# Nanobody variants against a bacterial Wzt C-terminal domain-containing protein

Target sequence: MQTIKPNVKAMLLCDMVITEKGTGKNSLIGIFESISVKQFPCIYGRMGVYINFTGALGKYTFRLELVDVEENVTIGVSTVSDFEVVDKLKTVNLVFILEGLKFNHPGRYEFRFFANDQICENKTFSVEKI

Starting nanobody, numbered sequentially along the chain: EVQLVESGGGLVKPGGSLRLSCAASGFTLSNGAMAWFRQAPGKEREFVSAILKSDSPFYADSVKGRFTISRDNAKNSLYLQMNSLRAEDTAVYYCARLLYINGFVYFGRPDYWGQGTLVTVSS

The two are predicted to dock like this:
Amino acid sequence: MQTIKPNVKAMLLCDMVITEKGTGKNSLIGIFESISVKQFPCIYGRMGVYINFTGALGKYTFRLELVDVEENVTIGVSTVSDFEVVDKLKTVNLVFILEGLKFNHPGRYEFRFFANDQICENKTFSVEKI
Amino acid sequence: EVQLVESGGGLVKPGGSLRLSCAASGFTLSNGAMAWFRQAPGKEREFVSAILKSDSPFYADSVKGRFTISRDNAKNSLYLQMNSLRAEDTAVYYCARLLYINGFVYFGRPDYWGQGTLVTVSS
Repeated sequence: MQTIKPNVKAMLLCDMVITEKGTGKNSLIGIFESISVKQFPCIYGRMGVYINFTGALGKYTFRLELVDVEENVTIGVSTVSDFEVVDKLKTVNLVFILEGLKFNHPGRYEFRFFANDQICENKTFSVEKI
Repeated sequence: EVQLVESGGGLVKPGGSLRLSCAASGFTLSNGAMAWFRQAPGKEREFVSAILKSDSPFYADSVKGRFTISRDNAKNSLYLQMNSLRAEDTAVYYCARLLYINGFVYFGRPDYWGQGTLVTVSS
């Protein structure tokens, strides 16, 4: 019924995430707080969302929602199901690679991260017309 | 061939209720995310509600608390229960299957549409 809410230590938006095969280390390329777009509506090619947390124990479904804050409309959702955490002290890294996001207008957008339907963290960014 | 066929539309007075149905063929409805959209005369098609593979529902603010999305796996069908209907809910309602890329479900990018069913809310 009730599960332990993870303690999110980082939530970062970037152009690309490279995971080193032998070590598992992540490199975050092009960390940003805003993106620039020439025209709308826009299909944005690719971006990454990096999330780092501790303090989880047990079985989780993680959900990442993208919300158009100004219209209060959900643009889309990604889900990671059946994720088992066996060591509460171990740091967990989640990487979401998002392709083909559609932005209908400039403004404020927000990623919201949930663990077993409980909100854990959010990250707001802006989409700007150039 | 994927097909989505809506039914259950009609004329109803304000405050009334309707239940829309969408029969799916050519794919298993429970394996994906499904949605309802609507288009009022002279307006763009807008998102109404979605249901994920997990059965988690999502609603536009304008219908939250009044509409309920559901599905019946045995009948391969999607439903929209619409209560406390208002004149503003008058539209053609469309069933849709949502686009899915790299684990992300896009609420604004359906890959298949039904033909629509008309709902008219009028005194």

All structures and binding outcomes here come from evaluating computer-built complexes, and none has been measured.

## Round 1: N102S

N102, in the binder's CDR3, hydrogen-bonds to the backbone of target I97. With serine in its place, the nanobody is predicted to bind worse, so the starting design remains the current lead. The variant cannot be placed reliably on the target, but a plausible reading is that serine is too short to reach the same backbone group.

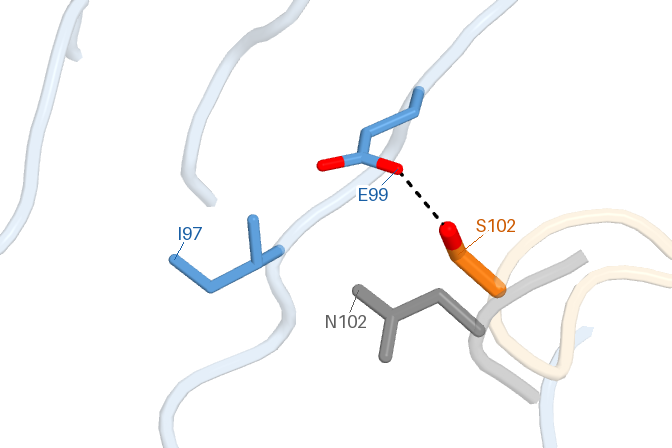
N102S beside target I97 and E99, with the old side chain in gray, the new one in orange and target residues in blue. Each close-up shows one of several predicted models, with close polar atoms joined by dashes; the text goes by what most predictions agree on, which may be fewer bonds.

## Round 2: F58T

Threonine replaces the binder's CDR2 residue F58, whose ring rests against target R63, E65 and V77. The modelled interaction gets much weaker, and F58 stays. No dependable binding geometry emerges for the variant. A small, branched side chain probably cannot cover the strand surface that the ring spans.

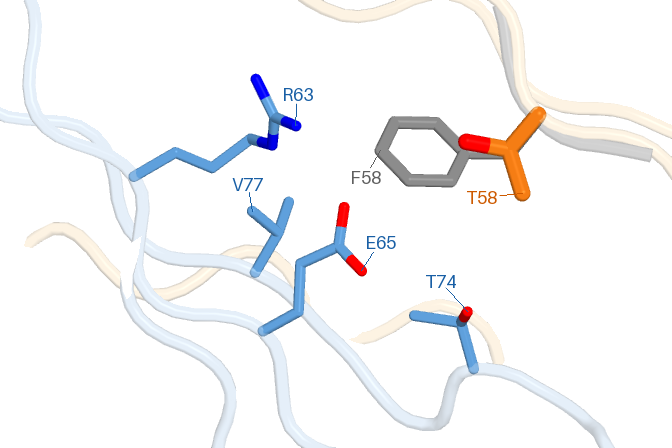
F58T with target R63, E65, T74 and V77.

## Round 3: G108N

G108 in CDR3, which only grazes target I75 and K102, becomes asparagine. The result is a far better predicted binder and takes over as the current lead. N108 lies against target K102 and hydrogen-bonds to its backbone. The gain likely comes from placing a polar side chain within reach of a backbone partner that glycine leaves unused.

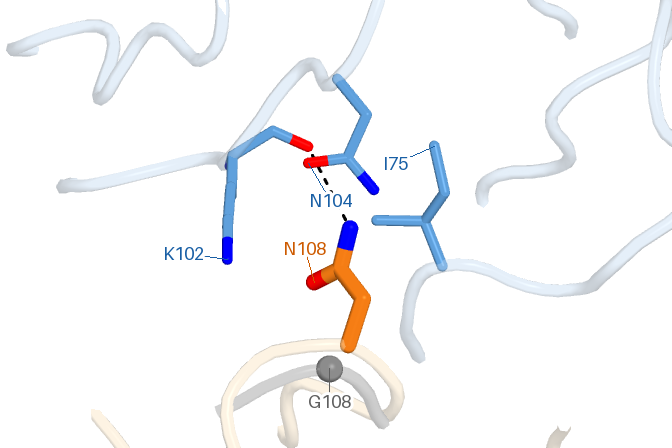
G108N with target I75, K102 and N104.

## Round 4: Y106H

Histidine takes the place of CDR3 residue Y106, which hydrogen-bonds to the backbone of target E99 and sits against target G100 and L101. This variant outperforms the current lead in silico, and Y106H is carried forward with G108N.

H106 keeps the same partners, while binder F104 picks up a contact with target L66. The smaller ring may let the loop settle more closely without sacrificing the hydrogen bond.

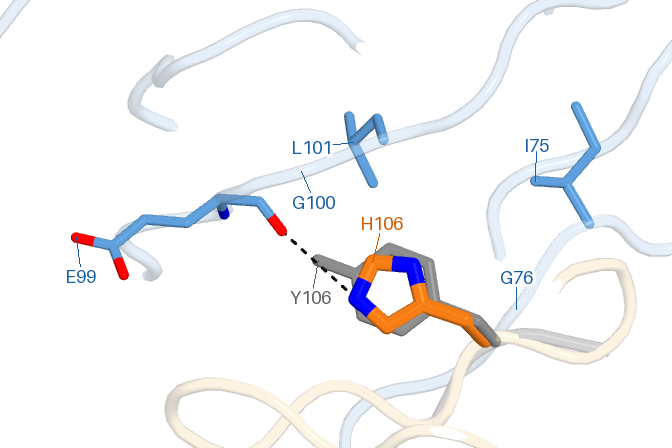
Y106H among target I75, G76, E99, G100 and L101.

## Round 5: D55G

This mutation removes the side chain of D55, a CDR2 residue with no consistent target contact. Predicted binding is essentially unchanged, and the mutation is not adopted. Glycine finds no partner either, which suggests that the acidic group matters little to the interface.

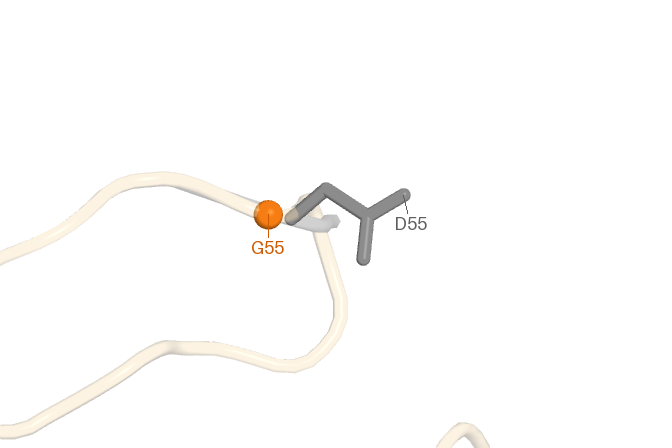
D55G, with no target residue near enough to show.

## Round 6: Y100E

Binder Y100, in CDR3, has no lasting contact with the target and is changed to glutamate. The modelled interaction gets stronger, so Y100E joins the current lead. E100 also lacks a regular partner, and the contacts do not explain the gain. An effect on loop shape or overall charge is possible but speculative.

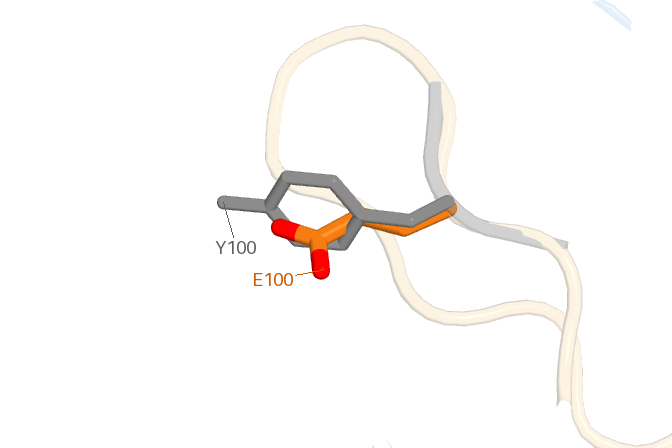
Y100E, with no target residue within drawing range.

## Round 7: F58L

In the current lead, binder F58 leans on target R63 and V77. Swapping it for leucine gives a poorer predicted binder, and phenylalanine is retained. L58 only brushes target R63, E65 and V77. Hydrophobicity alone seems insufficient here, perhaps because leucine lacks the reach and flat face of a ring.

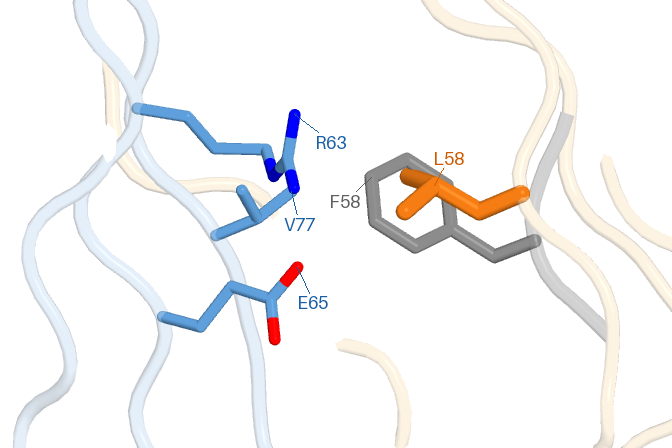
F58L with target R63, E65 and V77.

## Round 8: F104R

Arginine replaces CDR3 residue F104, which nestles among target L66, G76, V77, S78, L98 and L101. The variant underperforms by a wide margin in silico and is set aside. Its position on the target is uncertain, so no new contacts can be assigned. The likely problem is that a charged group is costly to bury in a patch lined with leucines and valine.

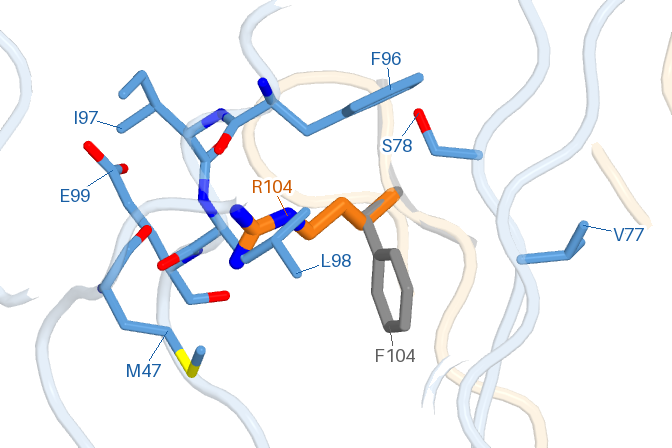
F104R laid onto the earlier design's pose, with target M47, V77, S78, F96, I97, L98 and E99.

## Round 9: F58Y

Tyrosine adds a hydroxyl to binder F58, the ring that contacts target R63 and V77. The mutation is predicted to be harmless but brings no advantage, so the current lead stands. Y58 hydrogen-bonds to target E65, while the earlier packing is no longer seen. The polar contact may roughly repay what is lost.

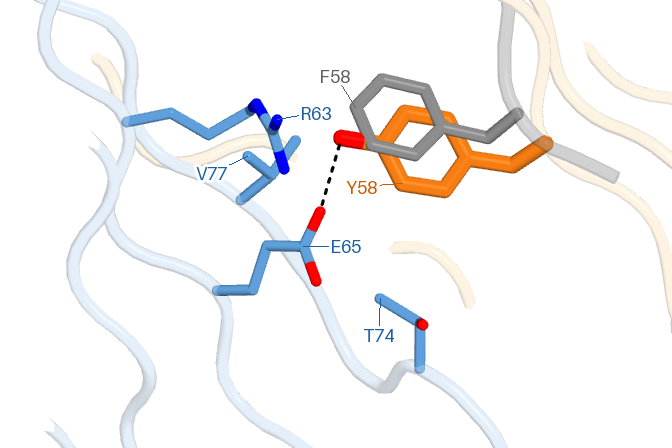
F58Y with target R63, E65, T74 and V77.

## Round 10: F58W

Binder F58, still lying against target R63 and V77, is enlarged to tryptophan. The variant performs about as well as the current lead in silico and is not taken forward. W58 covers target R63, E65 and V77. Taken together, the substitutions at this position suggest that it favors an aromatic ring, with little to gain from extra size.

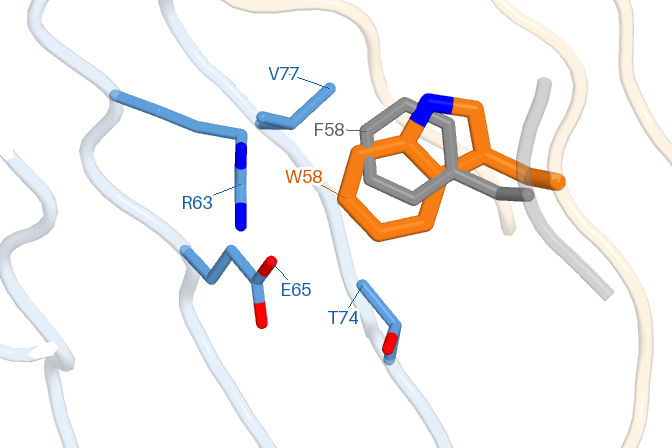
F58W with target R63, E65, T74 and V77.

## Round 11: I101V

CDR3 residue I101, which touches target E99, is shortened to valine. The modelled interaction holds about level, and isoleucine stays. V101 still reaches target E99, so the extra carbon of isoleucine appears dispensable.

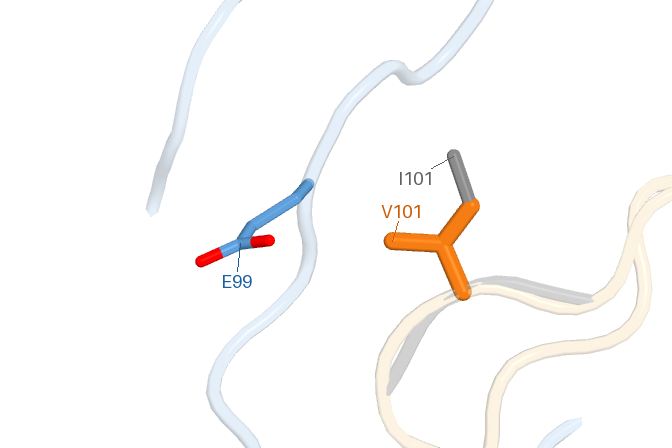
I101V next to target E99.

## Round 12: I101N

Polar asparagine now replaces binder I101 at its contact with target E99. The nanobody is predicted to bind about as well as before, leaving the current lead in place. N101 rests against the same glutamate, which implies that this contact does not depend on a hydrophobic side chain.

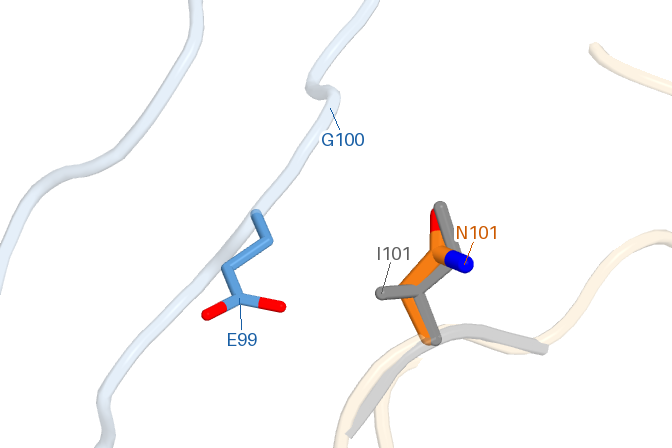
I101N next to target E99 and G100.

## Round 13: L29F

L29, in the binder's CDR1, makes no persistent target contact and becomes phenylalanine. The predicted effect is neutral, and the mutation is left out. F29 does not engage the target either, probably because this position lies too far away for added bulk to matter.

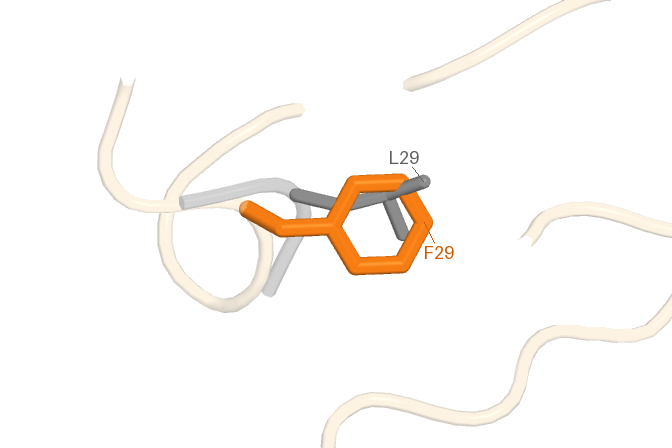
L29F, with no target residue close enough to appear.

## Round 14: I101L

Leucine shifts the branch point of binder I101, which lies alongside target E99. Predicted binding is about the same, so the current lead keeps isoleucine. L101 preserves the contact, as valine and asparagine do. The exact shape of this side chain seems unimportant.

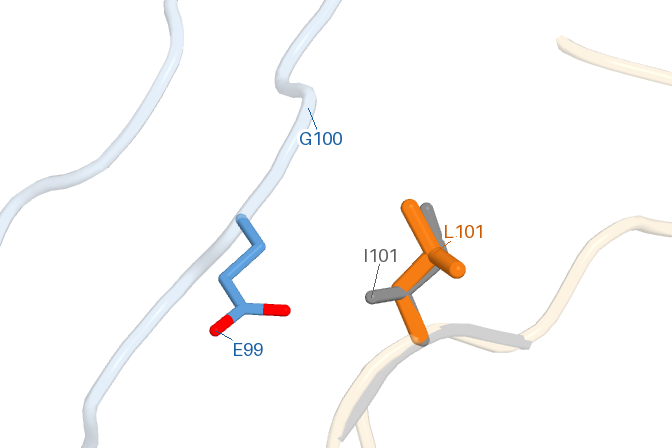
I101L next to target E99 and G100.

## Round 15: V105G

Glycine replaces CDR3 residue V105, whose backbone hydrogen-bonds to the backbone of target V77. The mutation is predicted to be very harmful and is rejected. Modelling yields no trustworthy arrangement of the complex. Glycine could in principle make the same bond, so the loss may reflect flexibility: β-branched valine favors the extended shape needed to pair with a target strand.

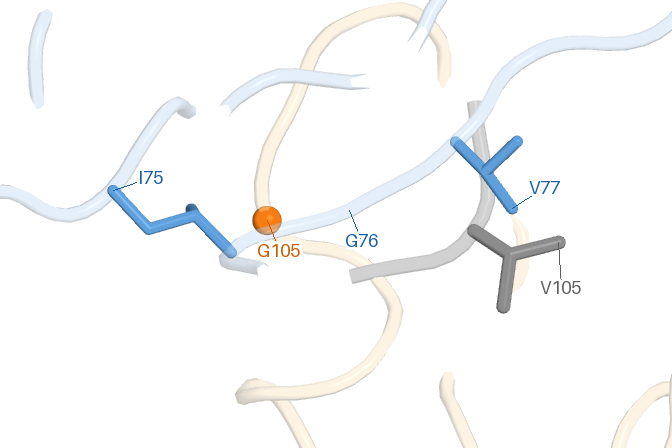
V105G laid onto the earlier design's pose, with target I75, G76 and V77.

## The final design

The best design of the series carries Y100E+Y106H+G108N. It is a far better predicted binder than the starting nanobody, and its interface is modelled with confidence.

Final sequence: EVQLVESGGGLVKPGGSLRLSCAASGFTLSNGAMAWFRQAPGKEREFVSAILKSDSPFYADSVKGRFTISRDNAKNSLYLQMNSLRAEDTAVYYCARLLEINGFVHFNRPDYWGQGTLVTVSS

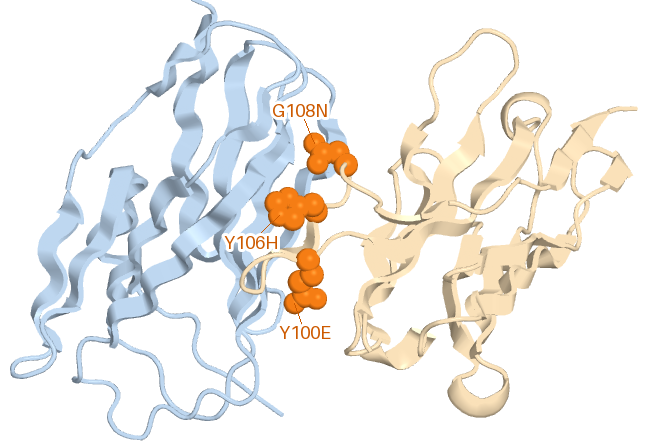
The whole final complex, with the target in pale blue, the binder in pale orange and the side chains that differ from the start as orange spheres.

## What this target wants from a binder

The predictions favor a CDR3 that runs along the target's I75–S78 strand. The backbones of binder V105 and F107 pair with those of target V77 and I75, and the backbone of binder G103 bonds to target S78. Binder F104 supplies a large hydrophobic ring for the patch around target L66, L98 and L101, while V105 probably keeps the loop extended.

Around this core, the models favor polar side chains that reach the target's backbone: binder N102 to target I97, H106 to E99, N108 to K102 and R109 to G100. Histidine is preferred to tyrosine at binder position 106, and glutamate to tyrosine at 100, the latter for no evident reason. In CDR2, position 58 does best with an aromatic residue facing target R63, E65 and V77, and F, Y and W are comparable. The roles of binder G103, F107 and R109 rest on modelled contacts alone, as do those of L52 against target V77 and framework D61 bonding to target N72.

The changes predicted to weaken binding are arginine at binder position 104, glycine at 105, serine at 102, and threonine or leucine at 58. The substitutions tried at binder positions 29, 55 and 101 are tolerated but offer no predicted gain.